Shaping a nanobody against a clostridial Spo0A homolog

An aspartate stands out at this binding site, a negative charge on a helix otherwise presenting mostly leucine and isoleucine. It belongs to the Stage 0 sporulation protein A homolog from Clostridia. All structures and binding effects here are computed rather than measured, so they may be mistaken.

Target sequence: MSGKKKVLVVDDQYGIRTLLTLALEKHDIKEAVNGQQAIELAKSWEPHLIIIDMKMPILNGLDTISSLKEMKLKSKILLMTAYEDDLEYDKTYIAGLISKPFDLDKLILLVDDILLKNPNT

Starting nanobody: QVQLVESGGGLVQAGGSLRLSCAASGFTYSNTLMRWYRQAPGKEREWVAAILYSRPNTYYADSVKGRFTISRDNAKNTVYLQMNSLKPEDTAVYYCNVLIGLEDEEVDEYWGQGTQVTVSA

This is the structural model for those sequences.
């Protein structure tokens, strides 16, 4: 029962946003280049999934996730990182983690799992 | 040089079937996503189906689910779209597409020339 879902992609790098937008084109995609834009779009658009980079200027991924959590949005969170070791994050809040560089199959399958397991939570 | 060549389009009556083929060459198939898109006159191009490279997973747009089947023959570097129970609304130019994941989180995308499918009432 896969339907078109709303996915917000948050990364300051154009190449990463382009890769994600193209790979996940079966969904409705919006992009944000930093955490502040991400928070604004999360409020106004209410995406089902937010894919957010750990390391961004101004407001990093973890600070952005903390703000989203305080807002009690129902969006699922997928965290992107180049370095999985030494990560400190709220594992009960994050729906998944993916390492860069991406394997396209793994990316698509992880997004499917997150979106299909409970689209309202 | 990456090349995608579609074939198998044509005129068919509603309720009929067609099988499209996409012969692919000029790239290494690891870390790729093969897809079908279509574009009806006066409409935006829309995604139809996708197939993963290393896993047997397939994905379909809601409008074709249960009627269309994507498959591949890796020995021939060919992807197929079996279209059953065709409707006039399926009339479009059908495009083969490949997304190739590269190192450095870059991605290349290539399109075929398209093949016309016309479904008469």
């Amino acid at each position: 029962m896969s339907g078109k879902k709303k996915v917000l992609v948050v990364d300051d790098q154009y190449g990463i946003r382009t890769l994600l937008t193209l790979a996940l084109e079966k969904h409705d995609i919006k992009e944000a280049v930093n955490g502040q834009q991400a928070i604004e779009l999360a409020k106004s658009w209410e995406p089902h999934l937010i894919i957010i980079d750990m390391k961004m200027p101004i407001l990093n991924g973890l600070d952005t996730i903390s703000s989203l959590k305080e807002m009690k949005l129902k969006s699922k969170i997928l965290l992107m990182t180049a370095y999985e070791d030494d990560l400190e994050y709220d594992k009960t809040y994050i729906a998944g983690l993916i390492s860069k560089p991406f394997d396209l199959d793994k990316l698509i399958l992880l997004v499917d799992d997150i979106l299909l397991k409970n689209p309202n939570t | 040089q990456v090349q995608l060549v579609e074939s198998g389009g044509g005129l068919v009556q509603a309720g009929g079937s067609l099988r499209l083929s996409c012969a692919a060459s000029g790239f290494t198939y690891s870390n790729t996503l093969m897809r079908w898109y279509r574009q009806a006159p006066g409409k935006e191009r829309e995604w139809v189906a996708a197939i993963l490279y290393s896993r047997p997973n397939t994905y379909y747009a809601d409008s074709v689910k249960g009627r269309f089947t994507i498959s591949r023959d890796n020995a021939k570097n060919t992807v197929y779209l079996q279209m059953n129970s065709l409707k006039p609304e399926d009339t479009a130019v059908y495009y083969c597409n490949v997304l190739i994941g590269l190192e450095d989180e870059e991605v290349d995308e290539y399109w075929g020339q398209g093949t016309q499918v016309t479904v008469s009432a």

Numbering runs sequentially along each chain, not by an antibody scheme. The nanobody's CDR2 meets that aspartate, target Asp105, along with Ile108 and Leu109. Its CDR3 covers target Ile16, Leu19, Leu22 and Ala23, and its framework reaches target Glu25 and Lys26. Every change is made to the incumbent, the best nanobody so far.

Design 1. The combination of p.Ser54Asp, p.Gly101Leu and p.Glu109Pro is predicted to impair binding severely. Binder Ser54 hydrogen-bonds to target Asp105, so an aspartate here plausibly brings charge repulsion. Binder Gly101 and Glu109 only graze the target. The variant has no reliable pose, leaving its new contacts unknown.

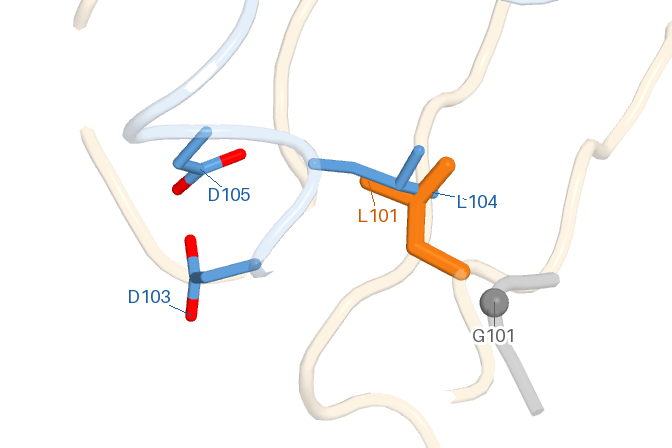
The p.Gly101Leu change overlaid on the incumbent's pose, with the old residue gray, the new one orange and target Asp103, Leu104 and Asp105 blue. The close-ups each come from a single predicted structure, whose polar contacts are dashed; only those that persist from model to model count as bonds in the text.

Design 2. With p.Leu99Phe and p.Glu109Leu, the nanobody comes out far behind in the prediction. Binder Leu99 nestles against target Leu22, Ala23 and Leu104, where a phenyl ring may be too bulky. No dependable placement emerges to confirm this, and the second change could contribute.

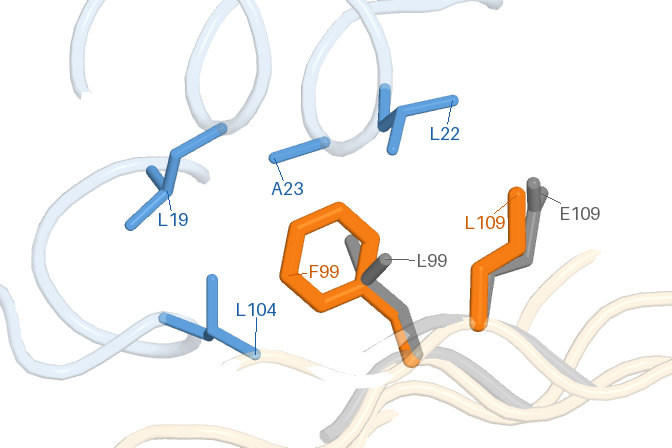
An overlay of p.Leu99Phe and p.Glu109Leu beside target Leu19, Leu22, Ala23 and Leu104.

Design 3. Together, p.Leu52Arg, p.Glu105Asp and p.Val107Ser give a poorer predicted binder. Binder Leu52 lies against target Asp105, Ile108 and Leu109, binder Glu105 against target Ile16, Lys100 and Pro101, and binder Val107 against target Leu19. The new geometry is uncertain, but more polar or shorter replacements probably sacrifice packing.

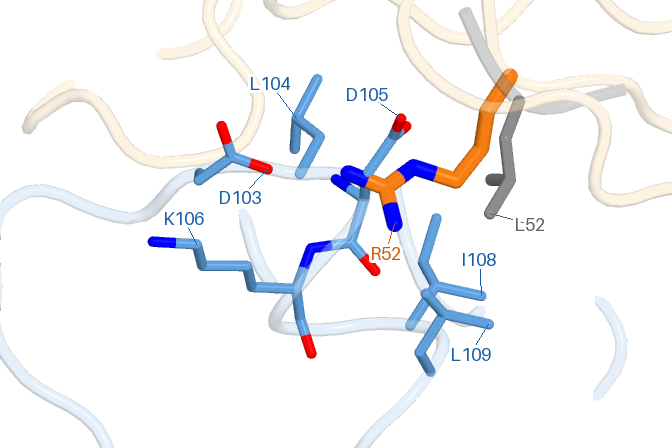
An overlay of p.Leu52Arg near target Asp105, Ile108 and Leu109.

Design 4. The pair p.Leu52His and p.Arg55Lys is strongly disfavored by the calculation. Both original side chains rest on target Leu109, and their replacements cannot be placed with confidence. Lysine preserves the charge, so lost hydrophobic fit seems a likelier cause than electrostatics.

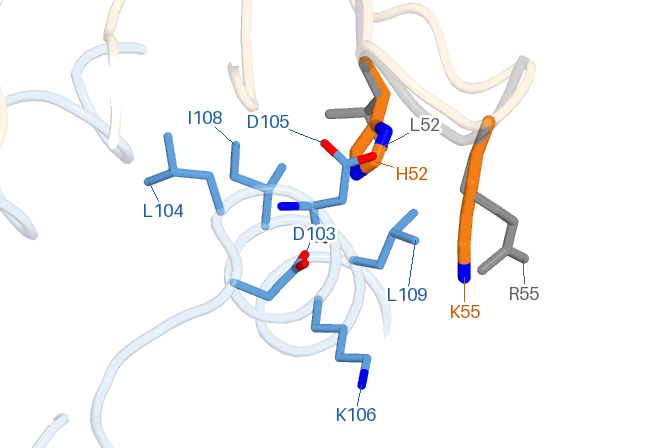
An overlay of p.Leu52His and p.Arg55Lys near target Asp105, Ile108 and Leu109.

Design 5. Introducing p.Leu52His, p.Tyr53Asn and p.Glu105Met yields a much poorer predicted binder, with no settled pose. Binder Tyr53 only brushes target Asp105, so suspicion falls more on the lost packing of binder Leu52 and Glu105, though neither is tested alone.

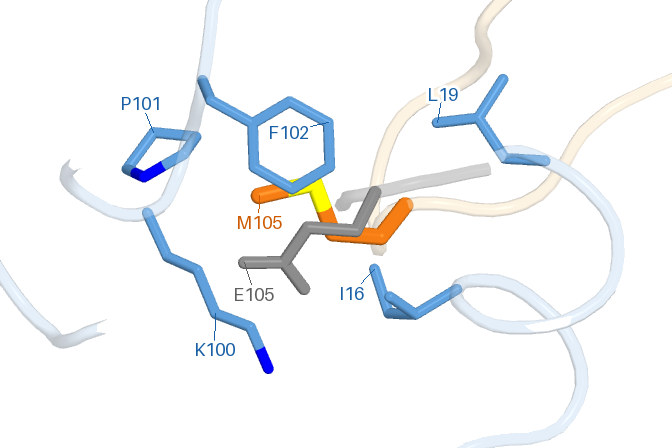
The p.Glu105Met change with target Ile16, Lys100 and Pro101.

Design 6. The combination of p.Thr32Met, p.Ser54Lys and p.Arg55Thr is predicted to improve binding. Binder Lys54 gives up serine's side-chain hydrogen bond to target Asp105, but keeps the backbone one, packs against that residue and adds a salt bridge to target Asp103. A positive charge beside two aspartates is a plausible source of the gain. Binder Met32 stays peripheral, and Thr55 touches target Leu109 more lightly than arginine does. Elsewhere, binder Asn31 gains a hydrogen bond to the target's Phe102 backbone and binder Val107 reaches target Thr18, while binder Glu105 stops packing against target Lys100. All three changes enter the incumbent.

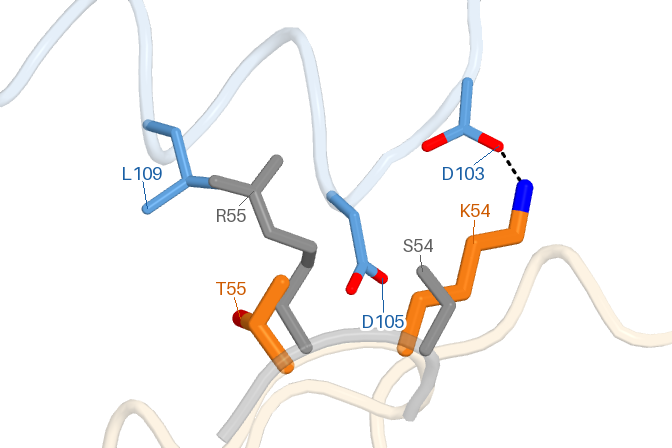
The p.Ser54Lys and p.Arg55Thr changes with target Asp103, Asp105 and Leu109.

Design 7. Adding p.Tyr59Gly and p.Leu99Ile puts the design far behind in the prediction. Glycine removes a ring that lies against target Lys26, Ile108 and Asp112, plus a hydrogen bond to Asp112. Isoleucine branches closer to the backbone than leucine and may fit target Leu19, Leu22 and Ala23 less well, although the new arrangement is unresolved.

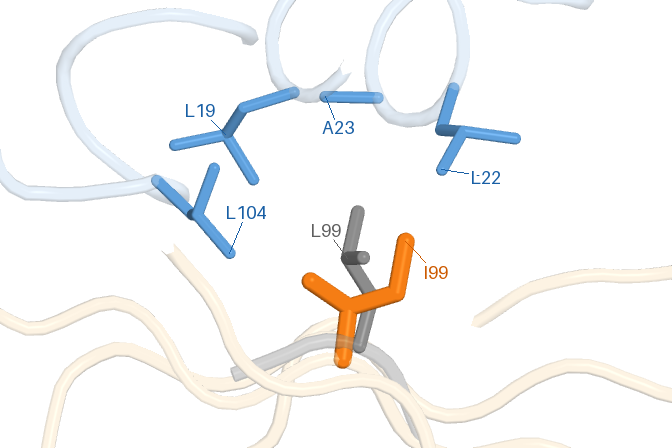
An overlay of p.Leu99Ile beside target Leu19, Leu22, Ala23 and Leu104.

Design 8. With p.Leu33Gln and p.Glu103Pro, the nanobody comes out ahead in the prediction. Binder position 33 trades packing against target Ile108 for a hydrogen bond to the backbone of target Ala23. Binder Glu103 only skims target Pro101, and the proline makes no lasting contact, though it might stiffen CDR3. Binder Tyr53 loses a backbone hydrogen bond to target Asp105. Either change could supply the gain, and both are carried forward.

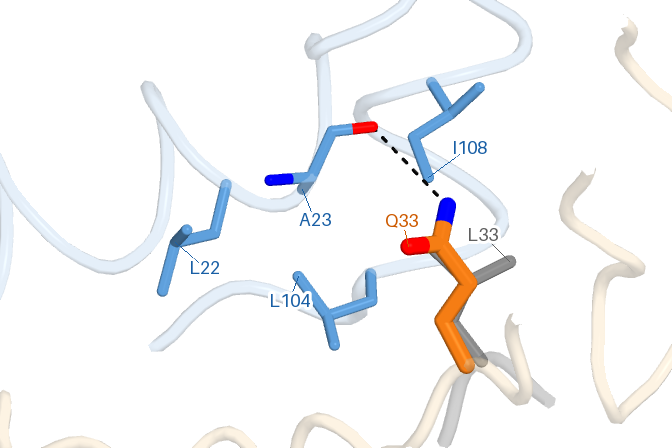
The p.Leu33Gln change with target Leu22, Ala23, Leu104 and Ile108.

Design 9. The calculation strongly disfavors p.Lys54Asn with p.Ile100Tyr. Neutral asparagine cannot keep lysine's salt bridge to target Asp103, and tyrosine adds bulk where binder Ile100 just reaches target Leu19. Without a trustworthy pose, both explanations remain open.

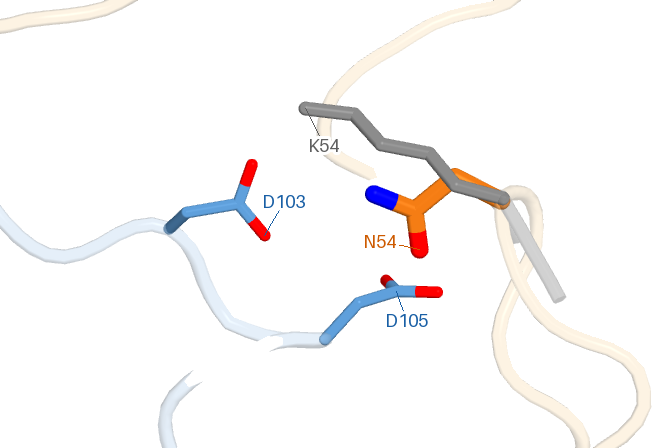
An overlay of p.Lys54Asn beside target Asp103 and Asp105.

Design 10. Pairing p.Leu52Ile with p.Tyr59Leu is predicted to impair binding greatly. Both original residues press on target Ile108, and the tyrosine also hydrogen-bonds to target Asp112, which leucine's side chain cannot do. The new contacts are undetermined, but hydrophobicity alone appears insufficient here.

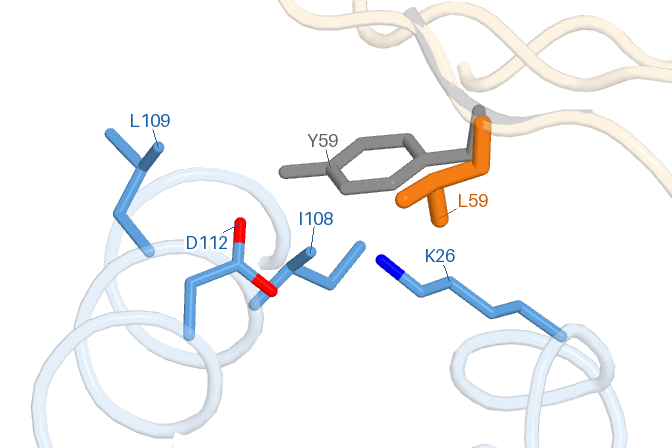
An overlay of p.Tyr59Leu near target Lys26, Ile108 and Asp112.

Design 11. A nanobody carrying p.Thr55Tyr, p.Gly101Leu and p.Glu109Pro is a far poorer predicted binder. In the incumbent, the Thr55 backbone hydrogen-bonds to target Asp105, Gly101 grazes target Leu19 and Glu109 leans on target Leu22. As in design 1, no firm pose emerges, and losing a flexible glycine while adding a rigid proline may distort CDR3.

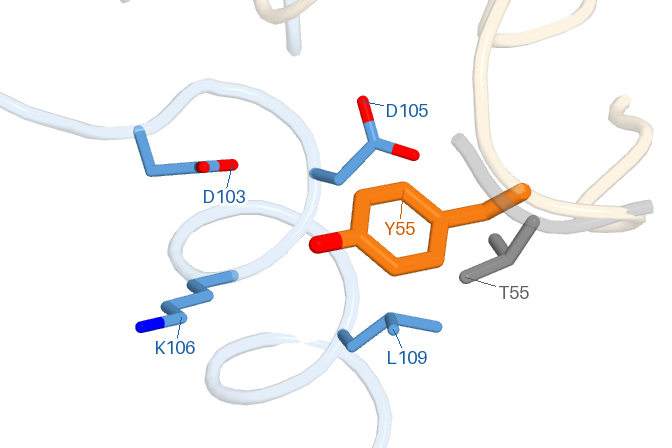
An overlay of p.Thr55Tyr near target Asp105, Lys106 and Leu109.

Design 12. The set p.Asn31Glu, p.Glu105Tyr and p.Val107Gln falls far behind in the prediction. Binder Asn31 hydrogen-bonds to the target's Leu104 backbone, binder Glu105 now forms a salt bridge with target Lys100, and binder Val107 covers target Thr18 and Leu19. All three interactions may suffer, but the modelled complex is too uncertain to tell.

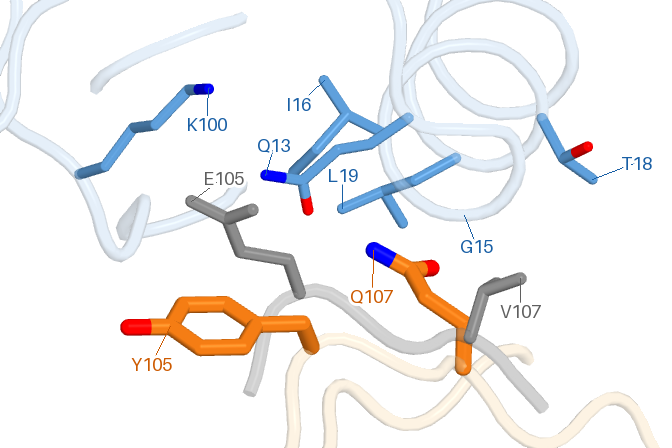
An overlay of p.Glu105Tyr and p.Val107Gln near target Ile16, Thr18, Leu19 and Lys100.

Design 13. Combining p.Gln33Arg, p.Gly101Leu and p.Glu105Phe is heavily disfavored by the calculation. Arginine may be too long to reproduce glutamine's hydrogen bond to target Ala23, and phenylalanine has no charge to pair with target Lys100. No convincing binding mode shows what they do instead.

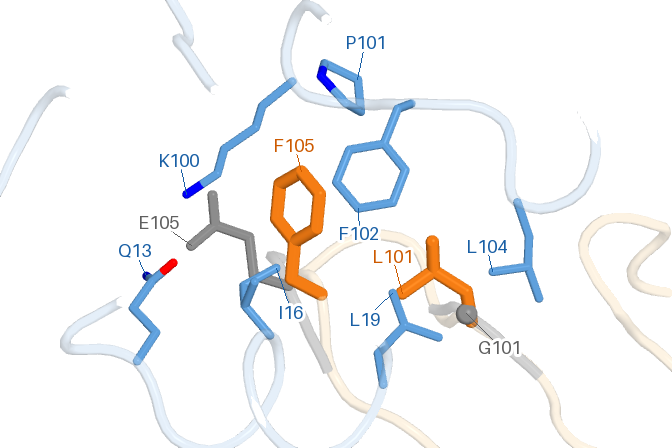
The p.Glu105Phe and p.Gly101Leu changes with target Ile16, Leu19, Lys100 and Leu104.

Design 14. Making p.Arg35Tyr and p.Leu99Ser is predicted to impair binding sharply. Binder Arg35 packs against target Leu22, hydrogen-bonds to its backbone and forms a salt bridge with target Glu25. Tyrosine lacks that charge, while small, polar serine probably leaves target Leu19, Leu22 and Ala23 poorly covered. The variant's placement remains unclear.

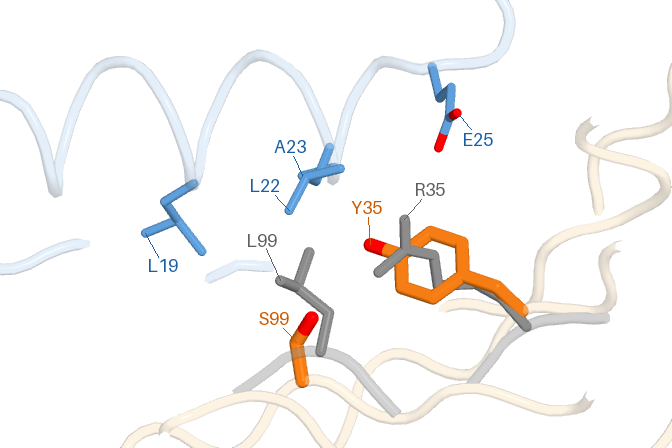
An overlay of p.Leu99Ser and p.Arg35Tyr beside target Leu19, Leu22, Ala23 and Glu25.

Design 15. The set p.Asn57Arg, p.Leu102His and p.Glu109Gln is favored by the calculation. Binder Arg57 retains asparagine's packing against target Leu109 and adds a salt bridge to target Asp112. Binder position 102 has no persistent contact before or after, and Gln109 rests on target Leu22 just as glutamate does. The new charge pair is the most visible explanation, though it is not isolated. All three changes join the incumbent.

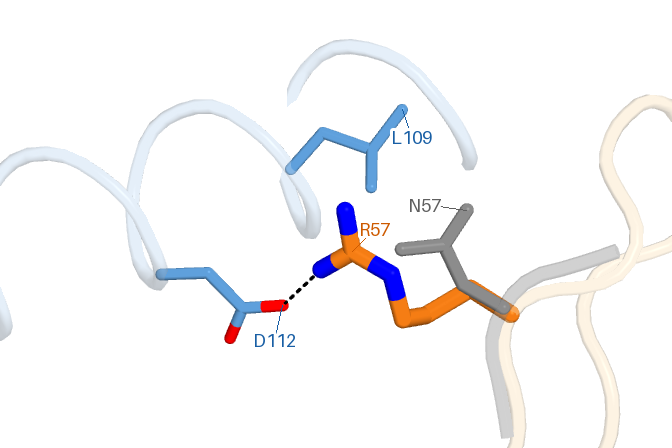
The p.Asn57Arg change with target Leu109 and Asp112.

Design 16. Applying p.Arg35Tyr, p.Leu52Tyr and p.Glu105Lys gives a much poorer predicted binder. The changes remove the salt-bridge partners of target Glu25 and Lys100, and may set lysine against lysine. A ring replacing binder Leu52 could also crowd target Ile108 and Leu109, though there is no secure pose to check.

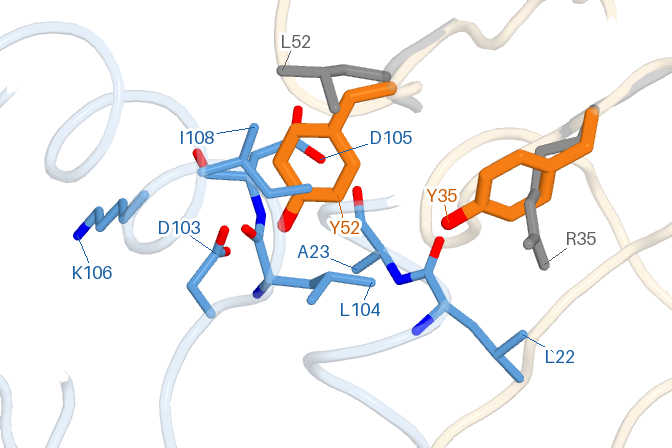
An overlay of p.Leu52Tyr and p.Arg35Tyr near target Leu22, Ala23, Asp105 and Ile108.

Design 15 is the best overall, far ahead of the start in the prediction and with a confidently modelled interface. It carries p.Thr32Met, p.Leu33Gln, p.Ser54Lys, p.Arg55Thr, p.Asn57Arg, p.Leu102His, p.Glu103Pro and p.Glu109Gln.

Final nanobody: QVQLVESGGGLVQAGGSLRLSCAASGFTYSNMQMRWYRQAPGKEREWVAAILYKTPRTYYADSVKGRFTISRDNAKNTVYLQMNSLKPEDTAVYYCNVLIGHPDEEVDQYWGQGTQVTVSA

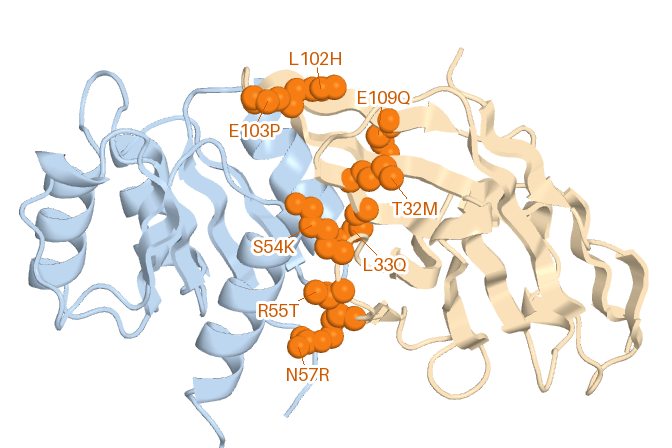
The whole final complex, with the target pale blue, the binder pale orange and side chains that differ from the start as orange spheres.

What does this target want? The predictions favor complementary charges around a closely fitted hydrophobic center. Binder Arg35, Lys54 and Arg57 pair with target Glu25, Asp103 and Asp112 respectively, and binder Glu105 with target Lys100. Leucines at binder positions 52 and 99 and valine at 107 cover the helices, while binder Tyr59 supplies both a ring and a hydrogen bond. The amides of binder Asn31 and Gln33 reach the target's backbone, the CDR2 backbone holds target Asp105, and framework Tyr37 and Trp47 cover target Glu25 and Lys26.

The predictions disfavor designs that reshape either leucine, even to isoleucine, remove Tyr59, give up the charge pairs or put leucine in place of binder Gly101. Because every design combines changes, these preferences are inferences about individual positions.